# Designing a Minibinder Against a Bacterial DNA Ligase

The target is a domain-sized stretch of an ATP-dependent DNA ligase from Bacillota, an enzyme that seals breaks in DNA. The chosen site poses a mixed chemical problem. Greasy side chains from strands and loops lie beside a helix, and charges of both signs are scattered among them. A binder has to cover the greasy parts without burying a charge that lacks a partner, and without setting like charges against each other.

The binder is an 83-residue minibinder that meets the site with two helices. Everything here, structures and binding outcomes alike, is computed rather than measured, so whether any of these designs really binds is unknown.

Target sequence: MPGARSRDWLKVKRRSEMLAVVVGYTNPTGRPGGLLLGAYRDGRLRYIGRVGSGLSGADLAAIRHHLPSGPCPLAEIPRLRERFGGDPGPVVWVEPLLTVRVSFTEWTEEGRLRDPVVVGFSAEPPEAAVIP

Starting design: RRRERRRRRRERRREMRRAVREFRRRFRELRRNGDLTPEQRRRLRRMERVAGLLSDIGKRLLAESDDPEEREEFRIALERLAQ

Structure prediction before any mutation:
Amino acid sequence: MPGARSRDWLKVKRRSEMLAVVVGYTNPTGRPGGLLLGAYRDGRLRYIGRVGSGLSGADLAAIRHHLPSGPCPLAEIPRLRERFGGDPGPVVWVEPLLTVRVSFTEWTEEGRLRDPVVVGFSAEPPEAAVIP
Amino acid sequence: RRRERRRRRRERRREMRRAVREFRRRFRELRRNGDLTPEQRRRLRRMERVAGLLSDIGKRLLAESDDPEEREEFRIALERLAQ
């Protein structure tokens, strides 16, 4: 089968990028902290995973200072205990105002980002963050 | 490793500068519209919060740069965002 395994030959870890909305953060007083991410599908804000990589403590502090906390903005309250990630600890939900650009390797079967890393903050509005 | 980490930091600063400029453009465009709808007014208030966040993060990233031209461009962008 010619060409069927061309990607295996590169042996390069491909990363995708997407826009995501910050919907909350974990460990408000402890370390390491992280962001809970969402994105829209069919107009509904869905949970797509947690990211800690690519963030500094100062980034998390700025998010905590500027983004109002409140009820969970997600369409459904997600199961946060991941198969391999464990319990994320205390969660603070925030208004879904801030977008970030995140890189990742693949989507899991549960619809989460695998190996996410924050690349940067974004000027785009929250509604621009859609699940591809 | 060290070279790749430094490259990622520079990319992050570049992305932040771009985000700040684009955000300011959209922010000012919305403010220039006369009769804002209630939805547009809510959007403006949301943007004001994000502007504060971007300013705080941007100031710290500015302090990390050792390139005079990058620092000056970044400083100007942050000042314009605050206005």
């Amino acid at each position: 089968m010619p060409g069927a395994r061309s990607r295996d030959w590169l042996k390069v870890k491909r990363r995708s990028e997407m826009l995501a909305v910050v919907v909350g953060y974990t460990n408000p007083t402890g370390r390491p902290g992280g962001l809970l991410l969402g994105a829209y599908r069919d107009g509904r804000l869905r949970y797509i995973g947690r990211v800690g990589s690519g963030l500094s403590g100062a980034d998390l502090a700025a998010i905590r200072h500027h983004l109002p906390s409140g009820p969970c903005p997600l369409a459904e309250i997600p199961r946060l205990r991941e198969r391999f990630g464990g319990d994320p600890g205390p969660v603070v939900w925030v208004e879904p105002l801030l977008t970030v650009r995140v890189s990742f390797t693949e989507w899991t079967e549960e619809g989460r980002l695998r190996d996410p890393v924050v690349v940067g903050f974004s000027a785009e509005p929250p509604e621009a963050a859609v699940i591809p | 490793r060290r070279r790749e980490r430094r490259r990622r930091r520079r990319e992050r600063r570049r992305e932040m500068r771009r985000a700040v400029r684009e955000f300011r453009r959209r922010f000012r465009e919305l403010r220039r519209n006369g009769d804002l709808t209630p939805e547009q007014r809510r959007r403006l208030r949301r943007m004001e919060r994000v502007a504060g966040l971007l300013s705080d993060i941007g100031k710290r990233l500015l302090a990390e740069s050792d390139d005079p031209e990058e620092r000056e461009e970044f400083r100007i962008a942050l000042e314009r965002l605050a206005q």

In the starting model, helix 1 of the binder runs past the target's Asp59, Phe121, Ala123 and Glu124. Its Arg12 forms a salt bridge with Asp59, Met16 covers Phe121, and Arg26 pairs with Glu124. Helix 2 covers the target's Ala62, Ile63, His66, Leu67, Leu97 and Leu98, mainly through Leu53 and its neighbors. Each variant below is compared with the working design, which is the best one so far.

## 1. R12Q/L54H/I57L

This variant combines one mutation in helix 1 with two in helix 2, and together they are predicted to diminish binding greatly. In the working design, Arg12 pairs with the target's Asp59, Leu54 grazes Phe121, and Ile57 covers Ala62 and Phe121. The model of the variant is too uncertain to show what replaces these contacts. Losing the positive charge opposite Asp59 and placing a polar histidine near Phe121 may both hurt, but the three effects cannot be separated. The working design is unchanged.

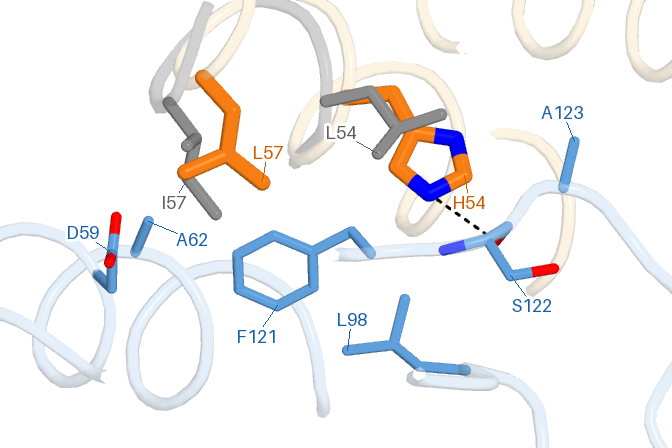
Close-up of L54H and I57L, with the old side chains gray, the new ones orange and the target's residues blue, among them Asp59, Ala62 and Phe121. Each close-up shows one of several predicted models, with close polar atoms joined by dashes; a bond that most other predictions lack is treated as absent in the text.

## 2. E11R/R12K

Two neighboring mutations in helix 1 give a large predicted gain, and both enter the working design. Glu11 has no lasting contact with the target, whereas Arg11 forms a salt bridge with the target's Glu17 and lies against Val119, despite sitting near the like-charged Arg101. Lys12 keeps the salt bridge with Asp59, and its side chain adds a hydrogen bond to the backbone of Gly54 and contact with Phe121. The new charge pairing with Glu17 probably helps, though the pair of mutations is not split.

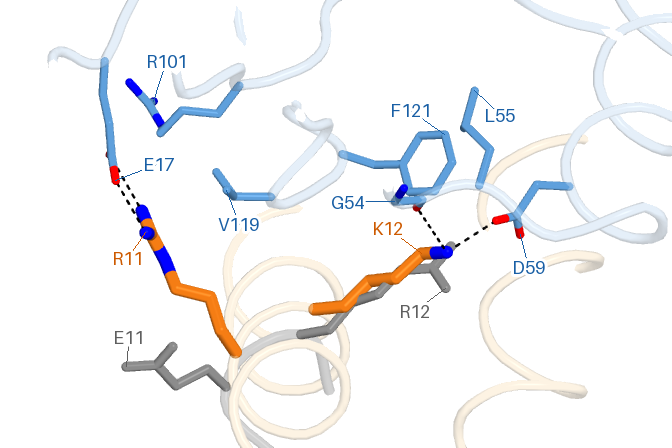
Close-up of E11R and R12K near the target's Glu17, Gly54, Asp59, Arg101 and Phe121.

## 3. E15F/G52D

One mutation falls in the middle of helix 1 and the other in helix 2, and the pair is predicted to be severely damaging. Glu15 rests on the target's Gly120; Phe15 spreads over Arg101, Val119 and Gly120. Gly52 offers a backbone hydrogen bond to His66, which Asp52 loses. Arg26 also gives up its salt bridge with Glu124. The extra aromatic contact evidently does not make up for these losses, whichever mutation matters more. The working design stays as it is.

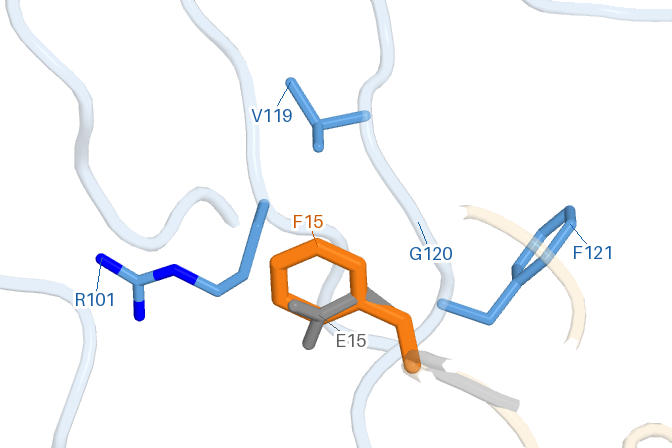
Close-up of E15F near the target's Arg101, Val119, Gly120 and Phe121.

## 4. R26Y/L53A

The calculation disfavors this variant, which changes the far part of helix 1 and the center of helix 2. Arg26 bonds through its side chain to the backbone of the target's Ala123 and pairs with Glu124; Tyr26 keeps neither contact. Leu53 covers Ala62, Ile63, His66, Leu67 and Leu98, while the much smaller Ala53 reaches only His66. Lost charge pairing and lost greasy cover are both plausible causes. Neither mutation is kept.

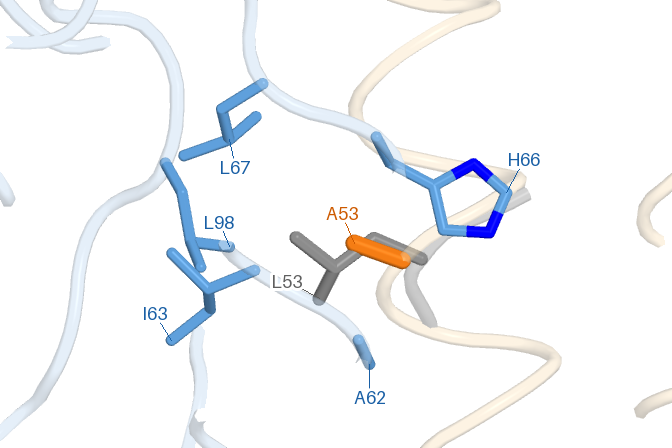
Close-up of L53A near the target's Ala62, Ile63, His66, Leu67 and Leu98.

## 5. R26N/L53A

With asparagine at position 26 and the same alanine at 53, binding is predicted to be essentially unchanged. Asn26 only grazes the target's Ala123 and has no salt bridge with Glu124. Ala53 again touches His66 alone, and Met16 loses Phe121. These losses would suggest a weaker binder, so the contacts do not explain the result. Set beside the previous variant, it indicates that asparagine suits position 26 better than tyrosine when Ala53 is present. The working design is retained.

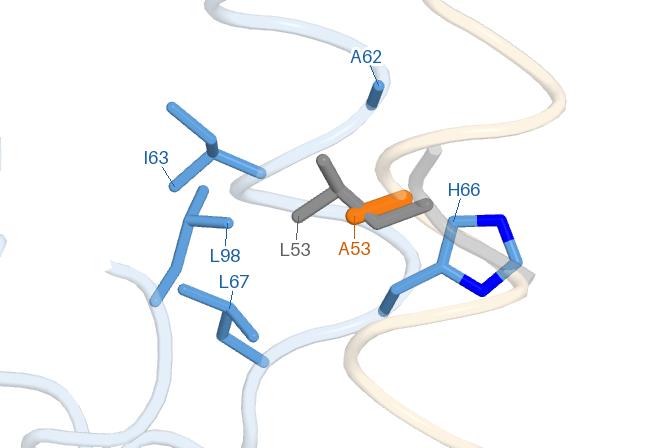
Close-up of L53A, with the target's Ala62, Ile63, His66, Leu67 and Leu98 drawn.

## 6. E15T/V50Y

A large predicted loss follows from this pair, one mutation in each helix. Thr15 still touches the target's Gly120 and gains a side-chain hydrogen bond to the backbone of Phe121. Val50 lies on Leu97, and the larger Tyr50 extends to Leu98, Ser122 and Ala123, with a hydrogen bond to the backbone of Ser122. Contacts increase, yet the prediction falls. Removing the negative charge at 15, not far from Arg101, may contribute, but the contacts alone do not settle it. Neither mutation is carried forward.

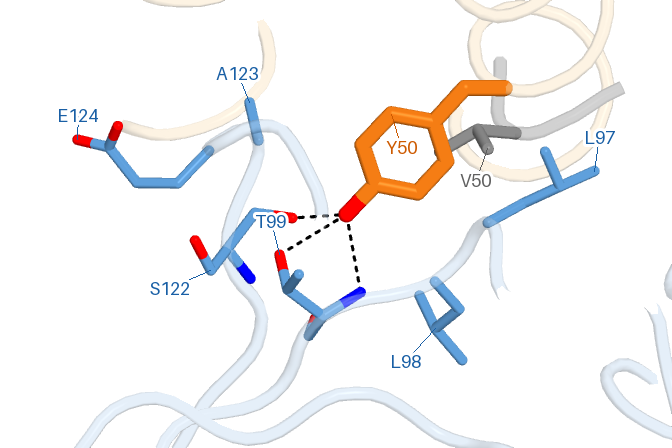
Close-up of V50Y near the target's Leu97, Leu98, Ser122 and Ala123.

## 7. E15F/R42E/R43E

Phenylalanine at position 15, joined by two charge reversals early in helix 2, is predicted to diminish binding strongly. Phe15 now lies on the target's Arg101 and no longer on Gly120. Arg42 and Arg43 make no lasting contacts in the working design, but Glu42 comes close to the like-charged Glu95. Lys12, Phe23 and Arg26 each lose a contact as well. Repulsion between Glu42 and Glu95 is a reasonable partial cause. The working design stands.

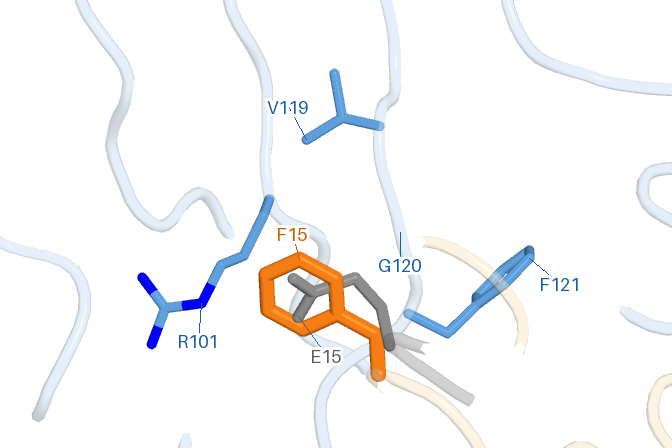
Close-up of E15F, with the target's Arg101, Val119, Gly120 and Phe121 drawn.

## 8. G52V/I57L

These two helix 2 mutations are predicted to be damaging. Leu57 touches the same target residues as Ile57, namely Asp59, Ala62 and Phe121. The visible change is at position 52, where Val52 loses the backbone hydrogen bond that Gly52 makes to His66 and merely brushes that residue. The added side chain may hold the helix backbone away from His66, although the variant does not test either mutation alone. Both are dropped.

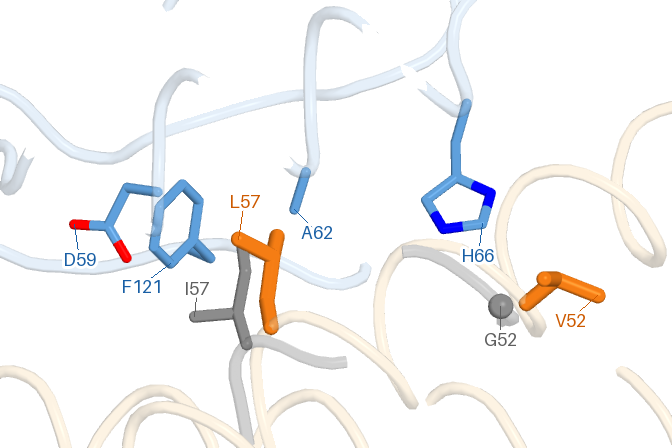
Close-up of G52V and I57L near the target's Asp59, Ala62, His66 and Phe121.

## 9. R8L/R46I

Replacing one arginine in each helix with a greasy residue is predicted to be tolerated, with no real change in binding. Arg8 only grazes the target's Ser53 and Val117, while Leu8 settles on Val117 and Val119. Arg46 pairs with Glu95 and touches Leu97; Ile46 keeps only Leu97. New greasy contact may offset the lost salt bridge. With no gain to carry forward, both arginines stay.

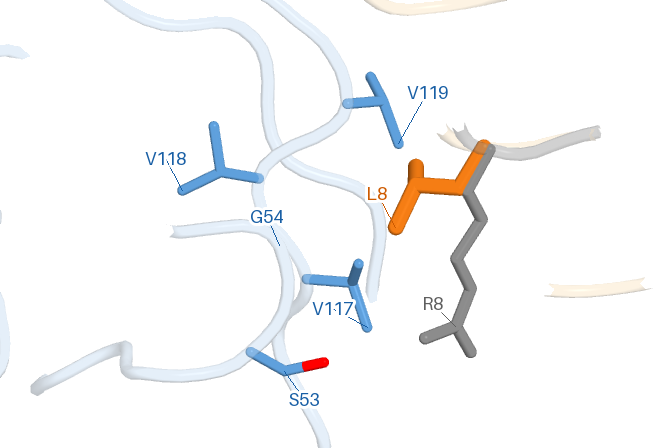
Close-up of R8L near the target's Ser53, Val117 and Val119.

## 10. A19R/L53I

Here a small helix 1 residue becomes a long charged one, and a helix 2 leucine becomes isoleucine; the calculation strongly disfavors the result. Ala19 sits against the target's Ser122 and Ala123, but Arg19 lies near the like-charged Arg101. Arg11 loses both Glu17 and Val119, and Glu15 loses Gly120. Ile53 keeps His66, Leu67 and Leu98 but not Ala62 or Ile63. Charge repulsion and bulk at 19 are likely contributors, with the share of L53I unknown. The working design is unchanged.

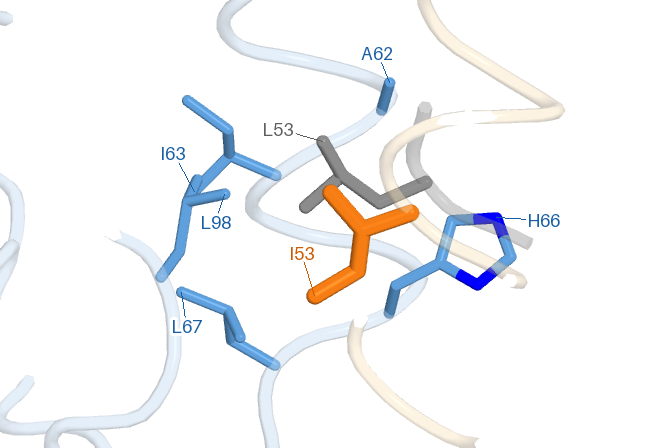
Close-up of L53I near the target's Ala62, Ile63, His66, Leu67 and Leu98.

## 11. R49I/G52D/L53A

Three mutations close together in helix 2 bring a large predicted loss. Ile49 keeps the contacts of Arg49 with the target's Pro68 and Leu97. Asp52 loses the backbone hydrogen bond to His66, and Ala53 gives up most of the greasy cover that Leu53 provides. Leu54 gains Leu98 and Ala123, which does not compensate. The changes at 52 and 53 look the more costly from the contacts, but the variant cannot prove it. None is kept.

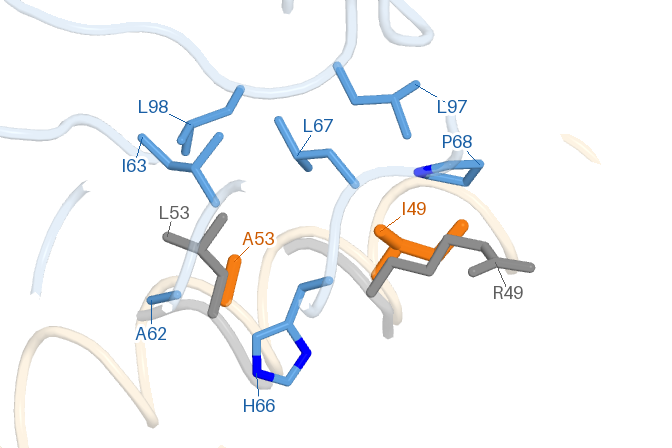
Close-up of R49I and L53A near the target's Ala62, His66, Pro68, Leu97 and Leu98.

## 12. R8W/G52Y

An aromatic residue at each of these positions, one per helix, is predicted to weaken binding. Trp8 gains a side-chain hydrogen bond to the backbone of the target's Val118, where Arg8 has only slight contact. Tyr52 loses the backbone hydrogen bond from Gly52 to His66. Leu53 also lets go of Ala62, and Ile57 of Asp59. A bulky residue at 52 may disturb its neighbors in helix 2. The working design keeps Arg8 and Gly52.

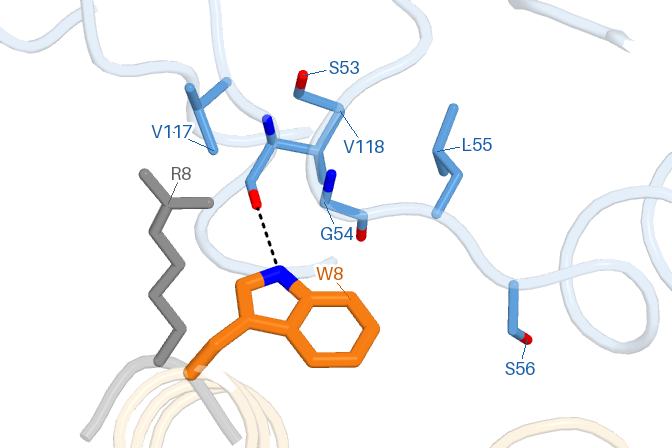
Close-up of R8W near the target's Ser53, Gly54, Val117 and Val118.

## 13. R8D/A19M/G52R

Two helix 1 mutations and one in helix 2 are together predicted to be severely damaging. Asp8 has no lasting contact with the target. Met19 keeps Ser122 and Ala123 and adds Phe121, while Arg52 loses the backbone hydrogen bond to His66. Farther along, Arg11 loses Glu17 and Val119, and Lys12 loses its bond to Gly54. The larger side chain at 19 may shift helix 1, but no single mutation can be blamed. All three are left out.

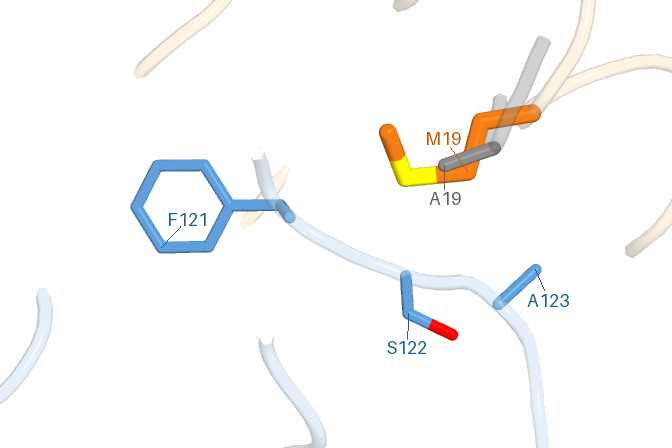
Close-up of A19M near the target's Phe121, Ser122 and Ala123.

## 14. F23L/R49I/S65I

This combination, spanning both helices and the loop after them, is predicted to boost binding, and all three mutations join the working design. Leu23 rests on the target's Ala123 just as Phe23 does. Ile49 keeps Pro68 and Leu97, and position 65 has no lasting target contact before or after. The contacts therefore do not explain the gain. A greasy residue at 49 does suit the greasy surface of Pro68 and Leu97, which may be part of it.

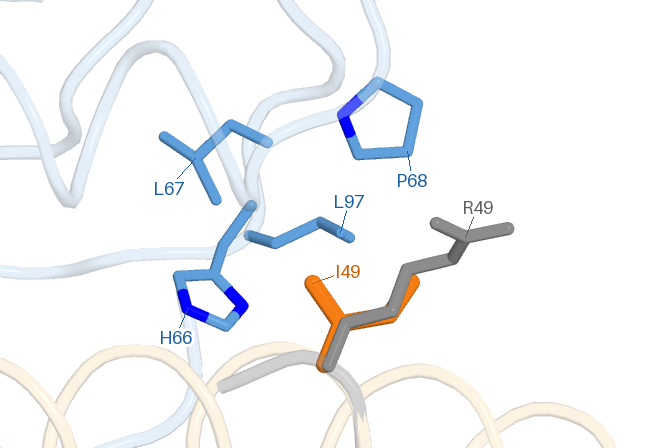
Close-up of R49I near the target's His66, Leu67, Pro68 and Leu97.

## 15. R11H/K12T

Changing both of these basic helix 1 residues is predicted to be damaging. His11 keeps the target's Val119 but loses the salt bridge with Glu17. Thr12 loses Asp59, the backbone of Gly54 and Phe121, and only brushes Val119. Glu15 gains a salt bridge with Arg101, but this does not rescue the prediction. The loss of charge pairing with Glu17 and Asp59 is the likely reason, without a way to rank the two. Arg11 and Lys12 remain.

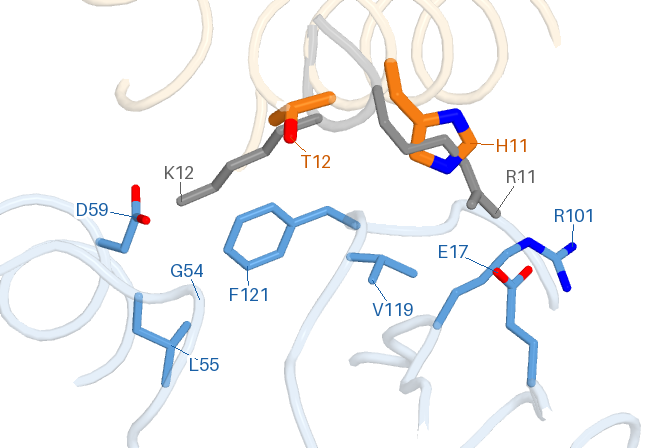
Close-up of R11H and K12T near the target's Glu17, Gly54, Asp59, Arg101 and Phe121.

## 16. E22R/R26Q

Binding is predicted to hold steady when these two residues near the end of helix 1 change together. Glu22 lies against the target's Ala123, and Arg22 instead forms a salt bridge with Glu124. Gln26 loses the salt bridge that Arg26 makes with that same Glu124 and only grazes Ala123. One charge pairing appears to stand in for the other, which fits the flat outcome. The working design is not altered.

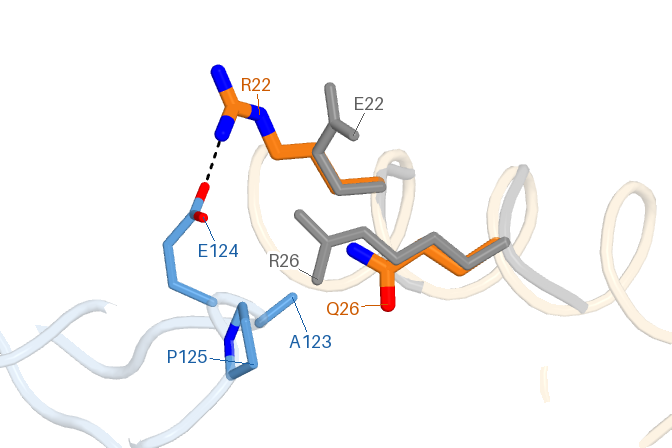
Close-up of E22R and R26Q near the target's Ala123, Glu124 and Pro125.

## 17. V20L/E39G

Neither of these positions, one in each helix, has a lasting contact with the target before or after mutation, yet the pair is favored by the calculation. Leu20 and Gly39 both enter the working design. The interface contacts offer no explanation. Any effect probably acts through the binder's own fold, and the two contributions are not separated.

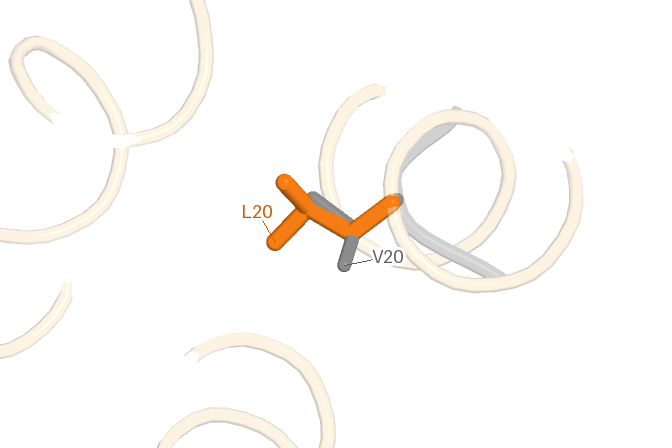
Close-up of V20L, where no target residue is close enough to be drawn.

## 18. R6E/R26Q/I49Y

Two helix 1 mutations and one in helix 2 produce no meaningful predicted change. Glu6, like Arg6, has no lasting target contact. Gln26 keeps the side-chain hydrogen bond to the backbone of Ala123 but loses the salt bridge with the target's Glu124. Tyr49 covers Pro68 and Leu97 as Ile49 does, and its aromatic ring is a reasonable match for that greasy surface. The mutations are not adopted.

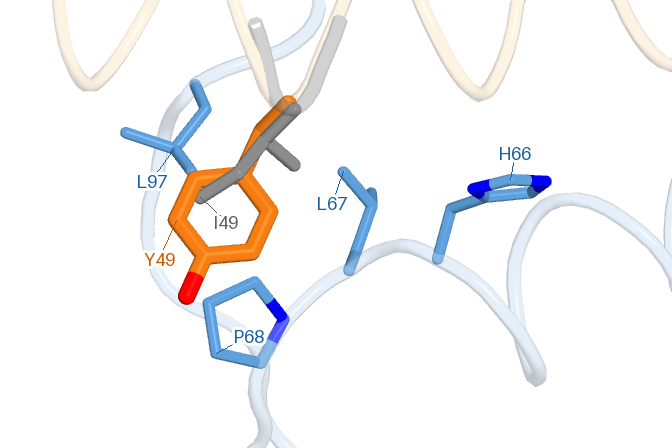
Close-up of I49Y near the target's His66, Leu67, Pro68 and Leu97.

## The final design

The best design overall is the working design as it stands after V20L/E39G. It carries E11R, R12K, V20L, F23L, E39G, R49I and S65I, and it is predicted to bind far better than the starting design.

Final design: RRRERRRRRRRKRREMRRALRELRRRFRELRRNGDLTPGQRRRLRRMEIVAGLLSDIGKRLLAEIDDPEEREEFRIALERLAQ

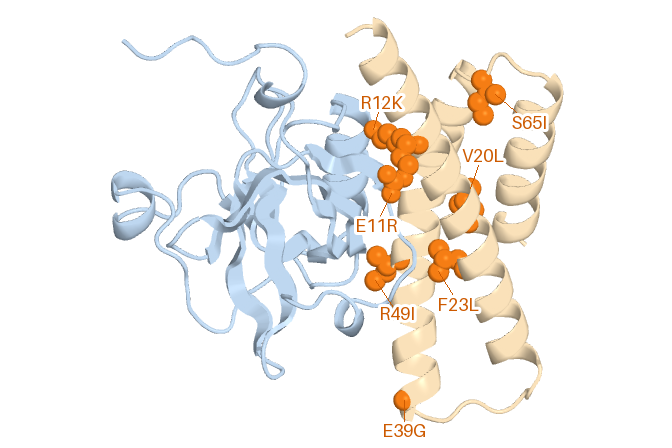
The whole final complex, with the target pale blue, the binder pale orange and the side chains that differ from the start shown as orange spheres.

## What this target wants from a binder

The predictions favor long basic side chains at binder positions 11 and 12, where they can pair with the target's Glu17 and Asp59. Variants that lose basic charge there fare worse, though always with other changes alongside. Glu15 is best left alone: each variant that replaces it is predicted to lose heavily, again never in isolation. Position 19 appears to need a small residue such as alanine against Ser122 and Ala123, since both larger replacements appear in strongly disfavored variants.

Near Ala123 and Glu124 there is more freedom. Position 23 accepts a greasy residue, and position 26 seems to accept polar replacements for arginine, while tyrosine looks less suitable.

In helix 2, position 49 favors a greasy or aromatic side chain over Pro68 and Leu97. Gly52 deserves protection: every replacement loses its backbone hydrogen bond to His66 and comes with a predicted loss, though other mutations are always present. Leucine at 53 gives the broadest greasy cover over Ile63, His66, Leu67 and Leu98, but its necessity is uncertain, because alanine is tolerated in one pairing.

The things to avoid are bulk at 19 and 52, positive charge beside Arg101 without a partner such as Glu17, and negative charge facing Glu95. More contacts do not guarantee a better prediction, and some gains come from positions that never touch the target.